# Side-chain replacements in a minibinder against ribosomal protein uL18

The target is large ribosomal subunit protein uL18 from Rhizobium leguminosarum bv. trifolii.

Target sequence: MASRKEALARRANRVRRHLKSVANGRPRLSVHRSSKNIYAQVIDDVAGKTLAAASTLDKDLRGSLKTGADTAAAALVGKLVAERASKAGVTDVVFDRGAFIYHGRIKALADAAREGGLTF

Starting binder sequence: QENPGGMSREDQRNFLRFNLRLVRRRRREFIRSEREGRPRDEREYLAERFYRALRDFIILKRQLNQ

This is the structural model for those sequences.
């Protein structure tokens, strides 16, 4: 087997090539979740910049949330990141959920982001 | 300096802090899967989760530290 570093590099390249093949230069809406929180970023990989970000920890959302762990919280994050992306001039993105399954909190975030003006 | 992502400075710090904790947890999970010799599909899944989180975190951290 190749060295651990070489194996990791090959895997990273495979993921990068897949995202590049479907992104066609568009920024990506990247989503991560933990048991307690959900995070979203709109990232321009060409420029190496995050254009918009939101999470269940944002001050703008904390007064409205009882928990960061449910679909209602995920929807608020999706709406907020879409609002911030729009202010940065971005509407057309690639949805990057990685290996997360498209349901529950991930789906709620994506649906709210579309309602907030993102296209993907 | 910049207000990347449209966040206040307090929200930027919280975002970075909790994302670093997520990256560290995913690194531990991946390394443990390698050490324990878990099935290849499981190890690849954990590697993807770790590297994707790390890449996104580094982009934001670099931007906020400018």
């Amino acid at each position: 087997m190749a060295s651990r570093k070489e194996a990791l590099a090959r895997r990273a390249n495979r993921v990068r090539r897949h995202l590049k093949s479907v992104a066609n230069g568009r920024p990506r809406l990247s989503v991560h979740r933990s048991s307690k929180n959900i995070y979203a970023q709109v990232i321009d990989d060409v420029a190496g910049k995050t254009l918009a970000a939101a999470s269940t920890l944002d001050k703008d959302l904390r007064g409205s949330l009882k928990t960061g762990a449910d679909t209602a919280a995920a929807a608020l994050v999706g709406k907020l990141v879409a609002e911030r992306a729009s202010k940065a001039g971005v509407t057309d993105v690639v949805f990057d959920r990685g290996a997360f399954i498209y349901h529950g909190r991930i789906k709620a975030l994506a649906d709210a982001a579309r309602e907030g003006g993102l296209t993907f | 300096q910049e207000n990347p992502g449209g966040m206040s400075r307090e929200d930027q710090r919280n975002f970075l802090r909790f994302n670093l904790r997520l990256v560290r947890r995913r690194r531990r999970e991946f390394i443990r899967s390698e050490r324990e010799g878990r099935p290849r599909d499981e190890r690849e899944y954990l590697a993807e989760r770790f590297y994707r989180a790390l890449r996104d975190f580094i982009i934001l951290k670099r931007q906020l530290n400018q």

All structures and outcomes here are computed rather than measured, with each effect judged by comparing predicted interfaces.

1. Glu48Asp, in the binder's second helix, makes no appreciable difference to the prediction. The glutamate only grazes target Gly98 and Ala99, while the shorter aspartate hydrogen-bonds to the Ala99 backbone. That bond brings no evident benefit, and the starting design remains the running best.

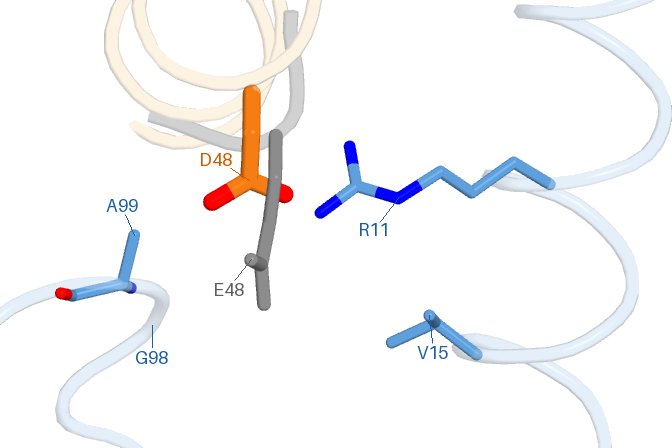
Glu48Asp near target Arg11, Val15, Gly98 and Ala99, with the old side chain gray, the new one orange and target residues blue. Throughout, dashed lines are the polar contacts of just the one model drawn; only those that persist from model to model count as bonds in the text.

2. Phe15Trp + Asn19Asp + Tyr51Lys is strongly disfavored by the calculation and is dropped. In the first helix, Phe15 lies against target Tyr39, Gln41, Ala53 and Ser55, and Asn19 skims Tyr39; binder Tyr51 has no consistent partner. The new design cannot be placed reliably. Tryptophan may be too bulky here, but either new charge could also be responsible.

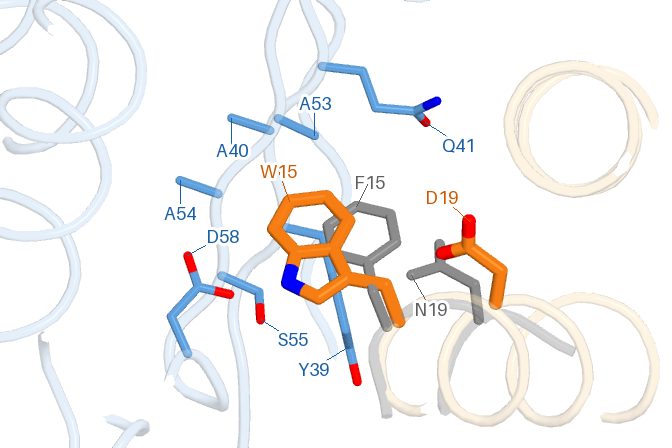
Phe15Trp + Asn19Asp laid onto the earlier pose, near target Tyr39, Gln41, Ala53 and Ser55.

3. Ala47Val, in the second helix, comes out neutral. Valine turns a marginal approach to target Leu8 and Arg11 into proper packing, but the added nonpolar contact seems to count for little. Alanine stays.

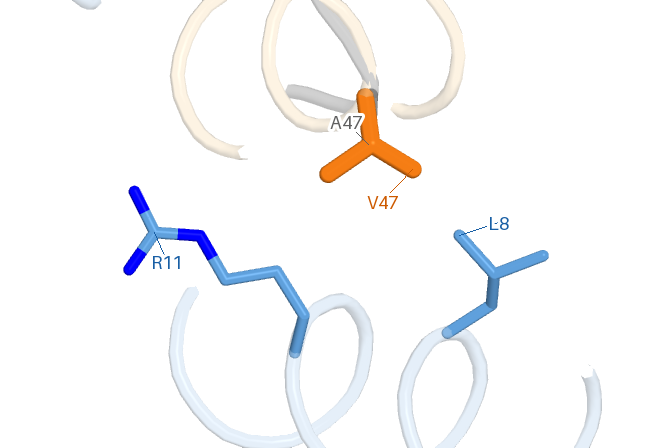
Ala47Val beside target Leu8 and Arg11.

4. Pro4Ile is expected to help greatly and becomes the running best. Proline, in the binder's N-terminal loop, hardly reaches target Thr50, whereas isoleucine rests on both Thr50 and Ala52. A branched hydrophobic side chain probably covers this strand better, and removing the proline ring may let the loop settle. Meanwhile, binder Ile59 picks up target Gly48, and binder Leu60 leaves Thr50.

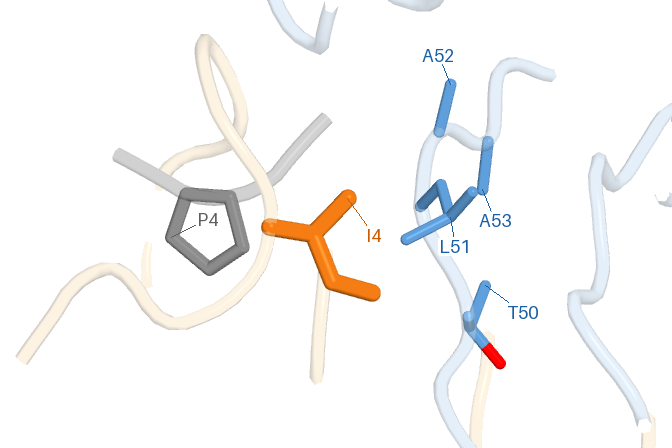
Pro4Ile with target Thr50, Leu51, Ala52 and Ala53.

5. Tyr51Glu + Arg52Gln + Ile58Phe, all in the second helix, is favored by the calculation and carried forward. Arg52 forms a salt bridge with target Asp96 but sits near the positive target Arg28; neutral glutamine packs against Arg28 instead. Position 51 gives up target Arg11, and position 58 has no stable contact either way. As the pose shifts, binder Arg49 takes over the Asp96 bridge, while binder Asn14 and Phe15 reach target Leu57 and Ala40, respectively. Relief of charge repulsion is plausible, though no replacement is isolated.

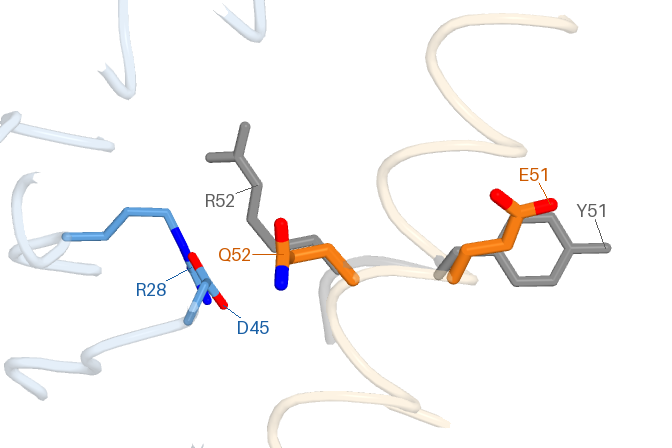
Arg52Gln + Tyr51Glu with target Arg28 and Asp45, the old binder laid onto the new pose.

6. With Arg25His, the prediction is essentially unchanged, so arginine stays. This first-helix position loses its faint contact with target His32. Binder Glu42 and Tyr45 gain packing on target Ala9 and Ala12, while the recent contacts with target Leu57 and Ala40 disappear, perhaps an even trade.

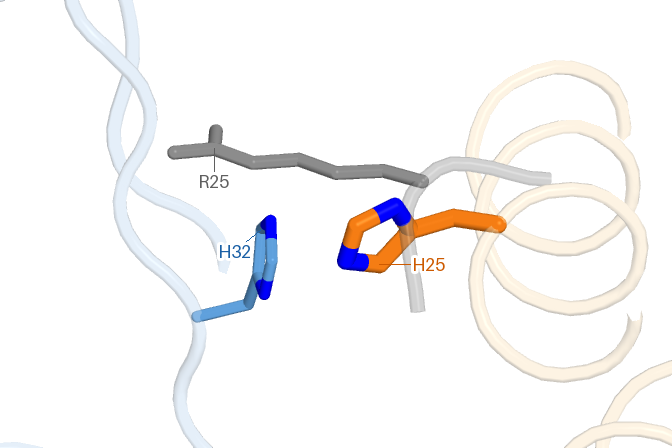
Arg25His near target His32.

7. Arg49Lys is expected neither to help nor to hurt, and is not kept. The salt bridge to target Asp96 gives way to a loose approach to Asp96 and Gly98, suggesting that this bridge is dispensable.

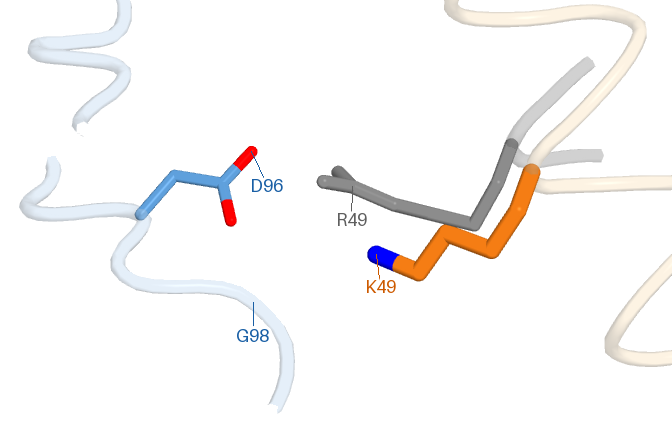
Arg49Lys with target Asp96 and Gly98.

8. Arg26Tyr leaves the design level with the running best, which stands. Both side chains merely brush target His32 from the first helix, so exchanging a charge for an aromatic ring probably has little to act on.

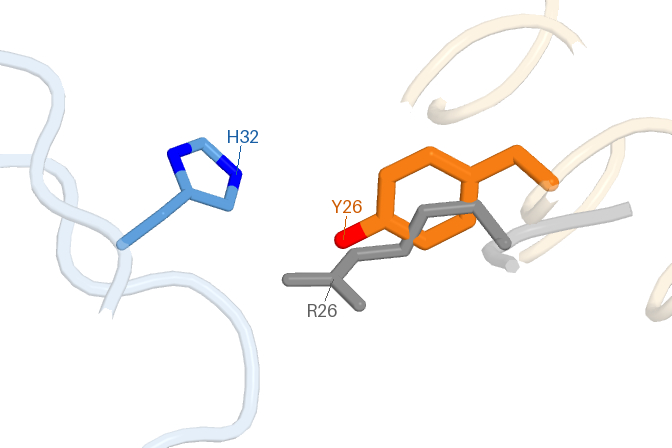
Arg26Tyr near target His32.

9. Arg21Ile + Arg25Gly + Asp56His is expected to hurt badly and is discarded. The first helix loses Arg21's hydrogen bond to target Tyr39 and Arg25's slight contact with target His32. In the second, His56 still packs against target Ile43 and adds a hydrogen bond to Thr50, but the aspartate's salt bridge to target Arg28 is gone. The pose moves, bringing binder Arg49 near Arg28, breaking binder Gly6's backbone bond to target Arg84 and reducing binder Phe15's packing. The lost bridge is one suspect; a helix-weakening glycine is another.

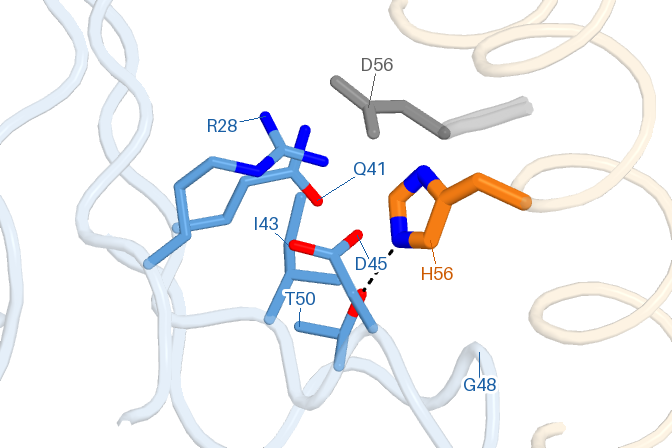
Asp56His among target Arg28, Ile43, Asp45 and Thr50.

10. Asn3Val + Phe15Leu + Asp41Gly is favored, and all three enter the running best. Leucine keeps target Gln41 and Ala53 but gives up the ring's contacts with Tyr39, Ala40, Ala54 and Ser55. Binder positions 3 and 41 have no lasting partner before or after, and binder Gln63 gains packing against target Lys49. Leucine may fit the strand surface more comfortably, but the contacts do not explain the gain or assign it to one replacement.

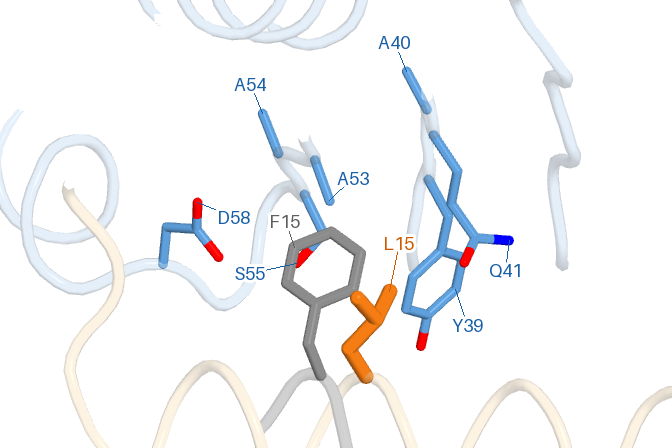
Phe15Leu against target Tyr39, Gln41, Ala53 and Ser55.

11. Glu34Pro + Arg55Val + Asp56Ser is disfavored by the calculation and set aside. Valine removes both packing and a like-charge approach at target Arg16, and serine reduces the salt bridge with target Arg28 to a hydrogen bond. Binder Gln52 also leaves Arg28, although binder Glu51 gains a bridge to target Arg11. Proline loses only a glancing contact with target Arg4 but may distort the first helix. Weaker pairing with Arg28 could again contribute.

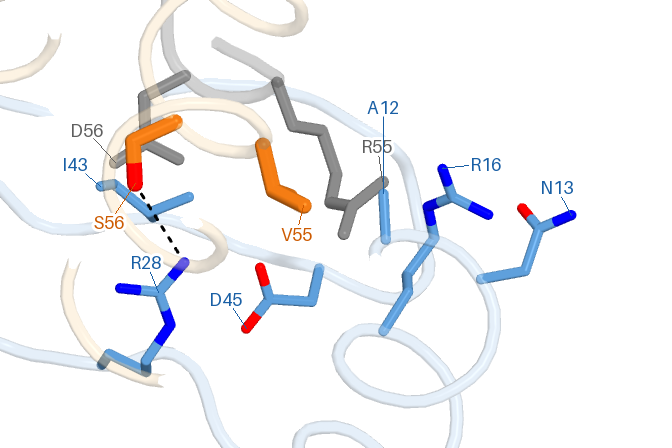
Arg55Val + Asp56Ser with target Ala12, Arg16, Arg28, Ile43 and Asp45.

12. The calculation is indifferent to Phe50Leu, so phenylalanine remains. Neither side chain engages the target consistently from this second-helix position, and the exchange preserves its hydrophobic character.

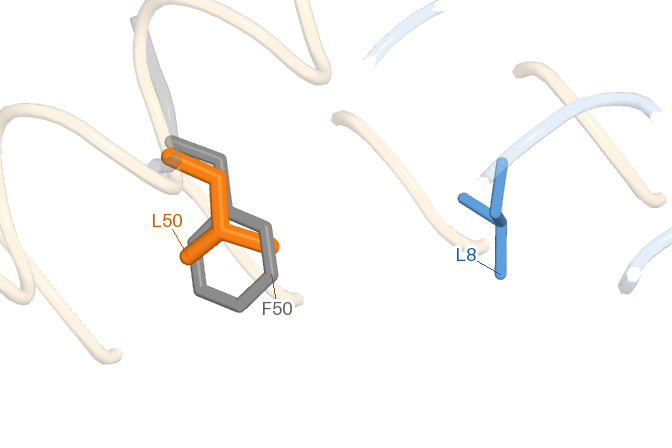
Phe50Leu near target Leu8.

13. Glu51Met is neither favored nor disfavored. Methionine keeps the glutamate's contact with target Ala12 and adds Leu8, which binder Ala47 now also meets. As with Ala47Val, more packing on this target helix brings no clear return, and the running best is unchanged.

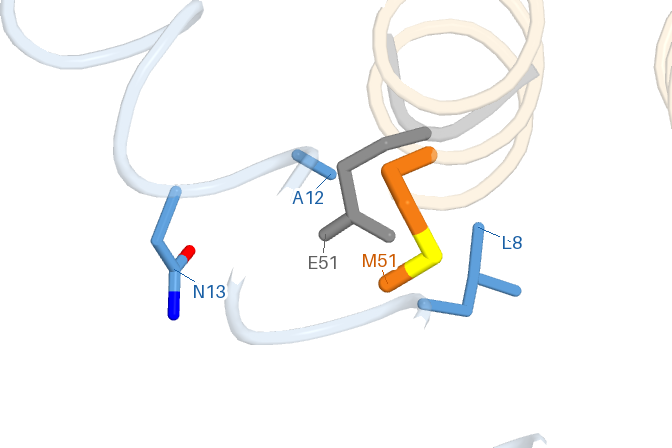
Glu51Met beside target Leu8, Ala12 and Asn13.

14. Ile59Ala has little predicted effect and is not adopted. Isoleucine, late in the second helix, covers target Gly48 and Lys49, while alanine reaches only Gly48. Binder Asn14 also loses target Leu57. Neither lost contact appears essential.

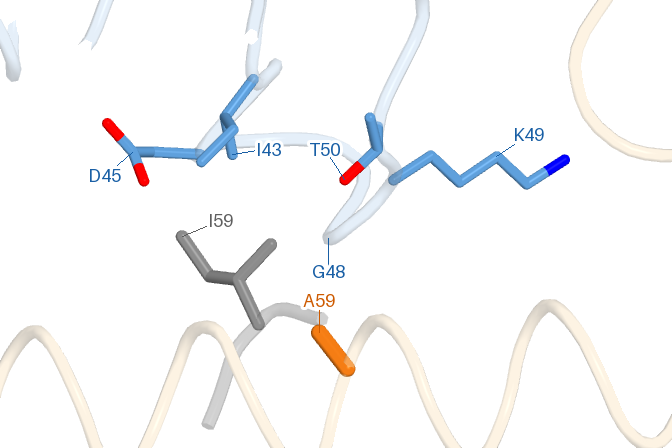
Ile59Ala with target Ile43, Gly48, Lys49 and Thr50.

15. Asp11Lys + Phe18Tyr + Gln63Asn is expected to hurt severely and goes no further. In the running best, Asp11 lies against target Asp58 and hydrogen-bonds to the Lys59 backbone. Binder Phe18 sits on target His32 and Tyr39, and binder Gln63 lies along target Lys49 and Thr50, bonding to the latter's backbone. The new design has no dependable placement, so the cause is unresolved. Lysine might seem a good match for Asp58, but any such benefit fails to rescue the combination.

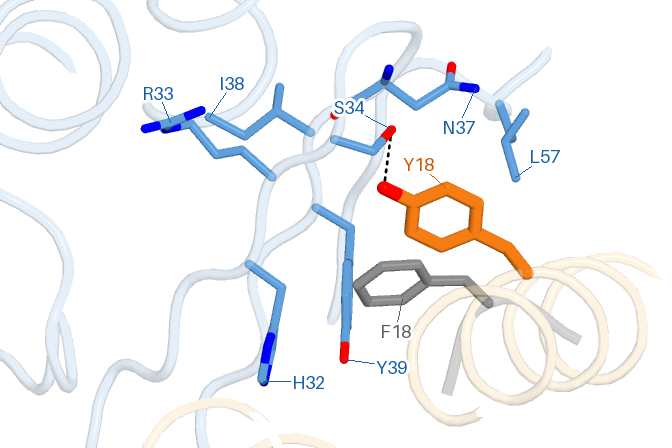
Phe18Tyr among target His32, Arg33, Tyr39 and Leu57.

16. Phe30Met makes no real difference, and phenylalanine is retained. Its ring only just reaches target Leu8 from the first helix, and methionine makes no persistent contact, so there is apparently little to lose.

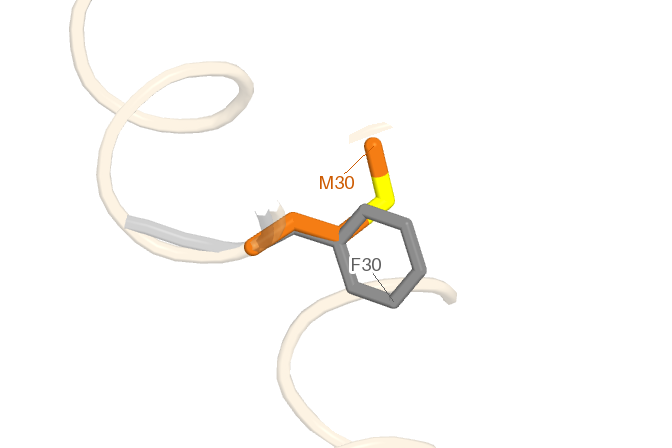
Phe30Met, with the old binder laid onto the new pose and no target residue close enough to draw.

17. Asp11Glu + Glu48Phe + Phe50Met comes out about even and is not carried forward. Glu11 preserves the backbone bond to target Lys59 and adds packing there, still near the negative Asp58. Phe48 keeps target Val15 and Leu19 and adds Arg16, while Met50 reaches target Leu8. Binder Arg55 gains a salt bridge to target Asp45 but approaches the like-charged Arg28. These effects may be small or may cancel.

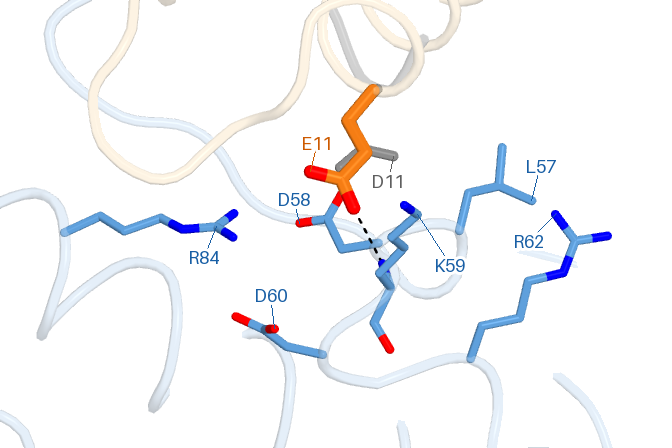
Asp11Glu with target Leu57, Asp58, Lys59 and Asp60.

18. For Arg62Tyr, the calculation shows no preference, so arginine stays. Near the end of the second helix, tyrosine loses the hydrogen bond to the target Gly48 backbone and finds no regular partner. A new salt bridge from binder Arg55 to target Asp45 may compensate.

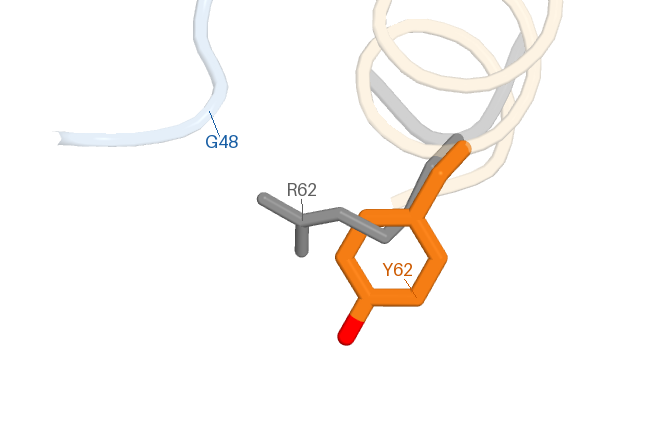
Arg62Tyr near target Gly48.

19. Gln63Arg is disfavored by the calculation, and glutamine is kept. Arginine preserves the hydrogen bond to the target Thr50 backbone but loses the packing on Lys49 and Thr50. Binder Leu60 regains Thr50, while binder Tyr45 loses its bond to the target Ala99 backbone. A longer, positive side chain probably sits less well beside Lys49.

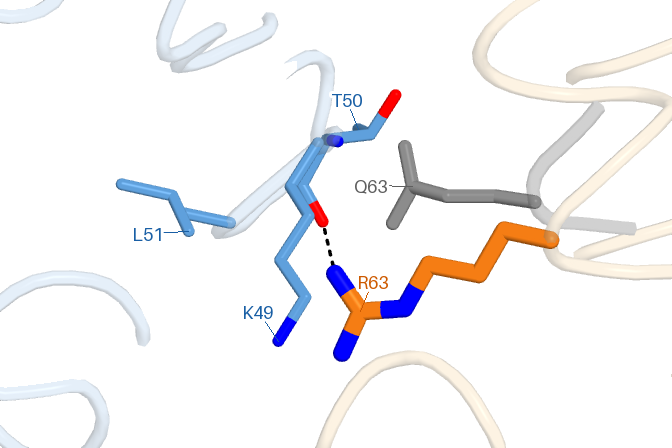
Gln63Arg with target Lys49, Thr50 and Leu51.

The best overall is design 10, which carries Asn3Val + Pro4Ile + Phe15Leu + Asp41Gly + Tyr51Glu + Arg52Gln + Ile58Phe. It is strongly favored over the start, and its interface is predicted with confidence.

Final binder sequence: QEVIGGMSREDQRNLLRFNLRLVRRRRREFIRSEREGRPRGEREYLAERFEQALRDFFILKRQLNQ

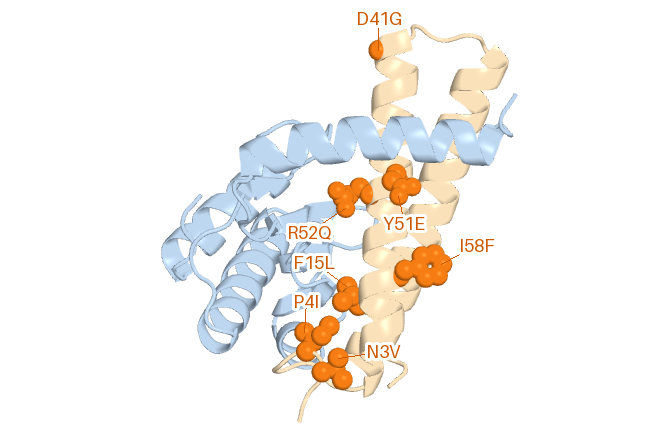
The final complex, with the target pale blue, the binder pale orange and side chains that differ from the start as orange spheres.

The predictions most clearly favor covering the target strand from Lys49 to Ala53. Binder position 4 benefits from a branched hydrophobic side chain on target Thr50 and Ala52; isoleucine there is the only replacement that helps when tried alone. Binder Met7 and Leu15 continue the cover over Ala53. At position 63, glutamine, which both packs and hydrogen-bonds, is preferred to arginine.

Around target Arg28, the favored designs offer aspartate at binder position 56, and the best also has neutral glutamine at 52. Along the first helix, it keeps an acidic residue at 11 for the target Lys59 backbone, leucine at 15, phenylalanine at 18 against target His32 and Tyr39, and arginine at 21 bonded to Tyr39. These preferences come from combined replacements and are less certain.

The combinations to avoid are those that remove binder Asp56, put glycine or proline into the first helix, or enlarge the aromatics at 15 or 18 alongside charge changes, although individual blame remains unassigned. Extra packing near target Leu8 earns little in the predictions, as do the single replacements tried at binder positions 25, 26, 30, 48, 49, 50, 59 and 62.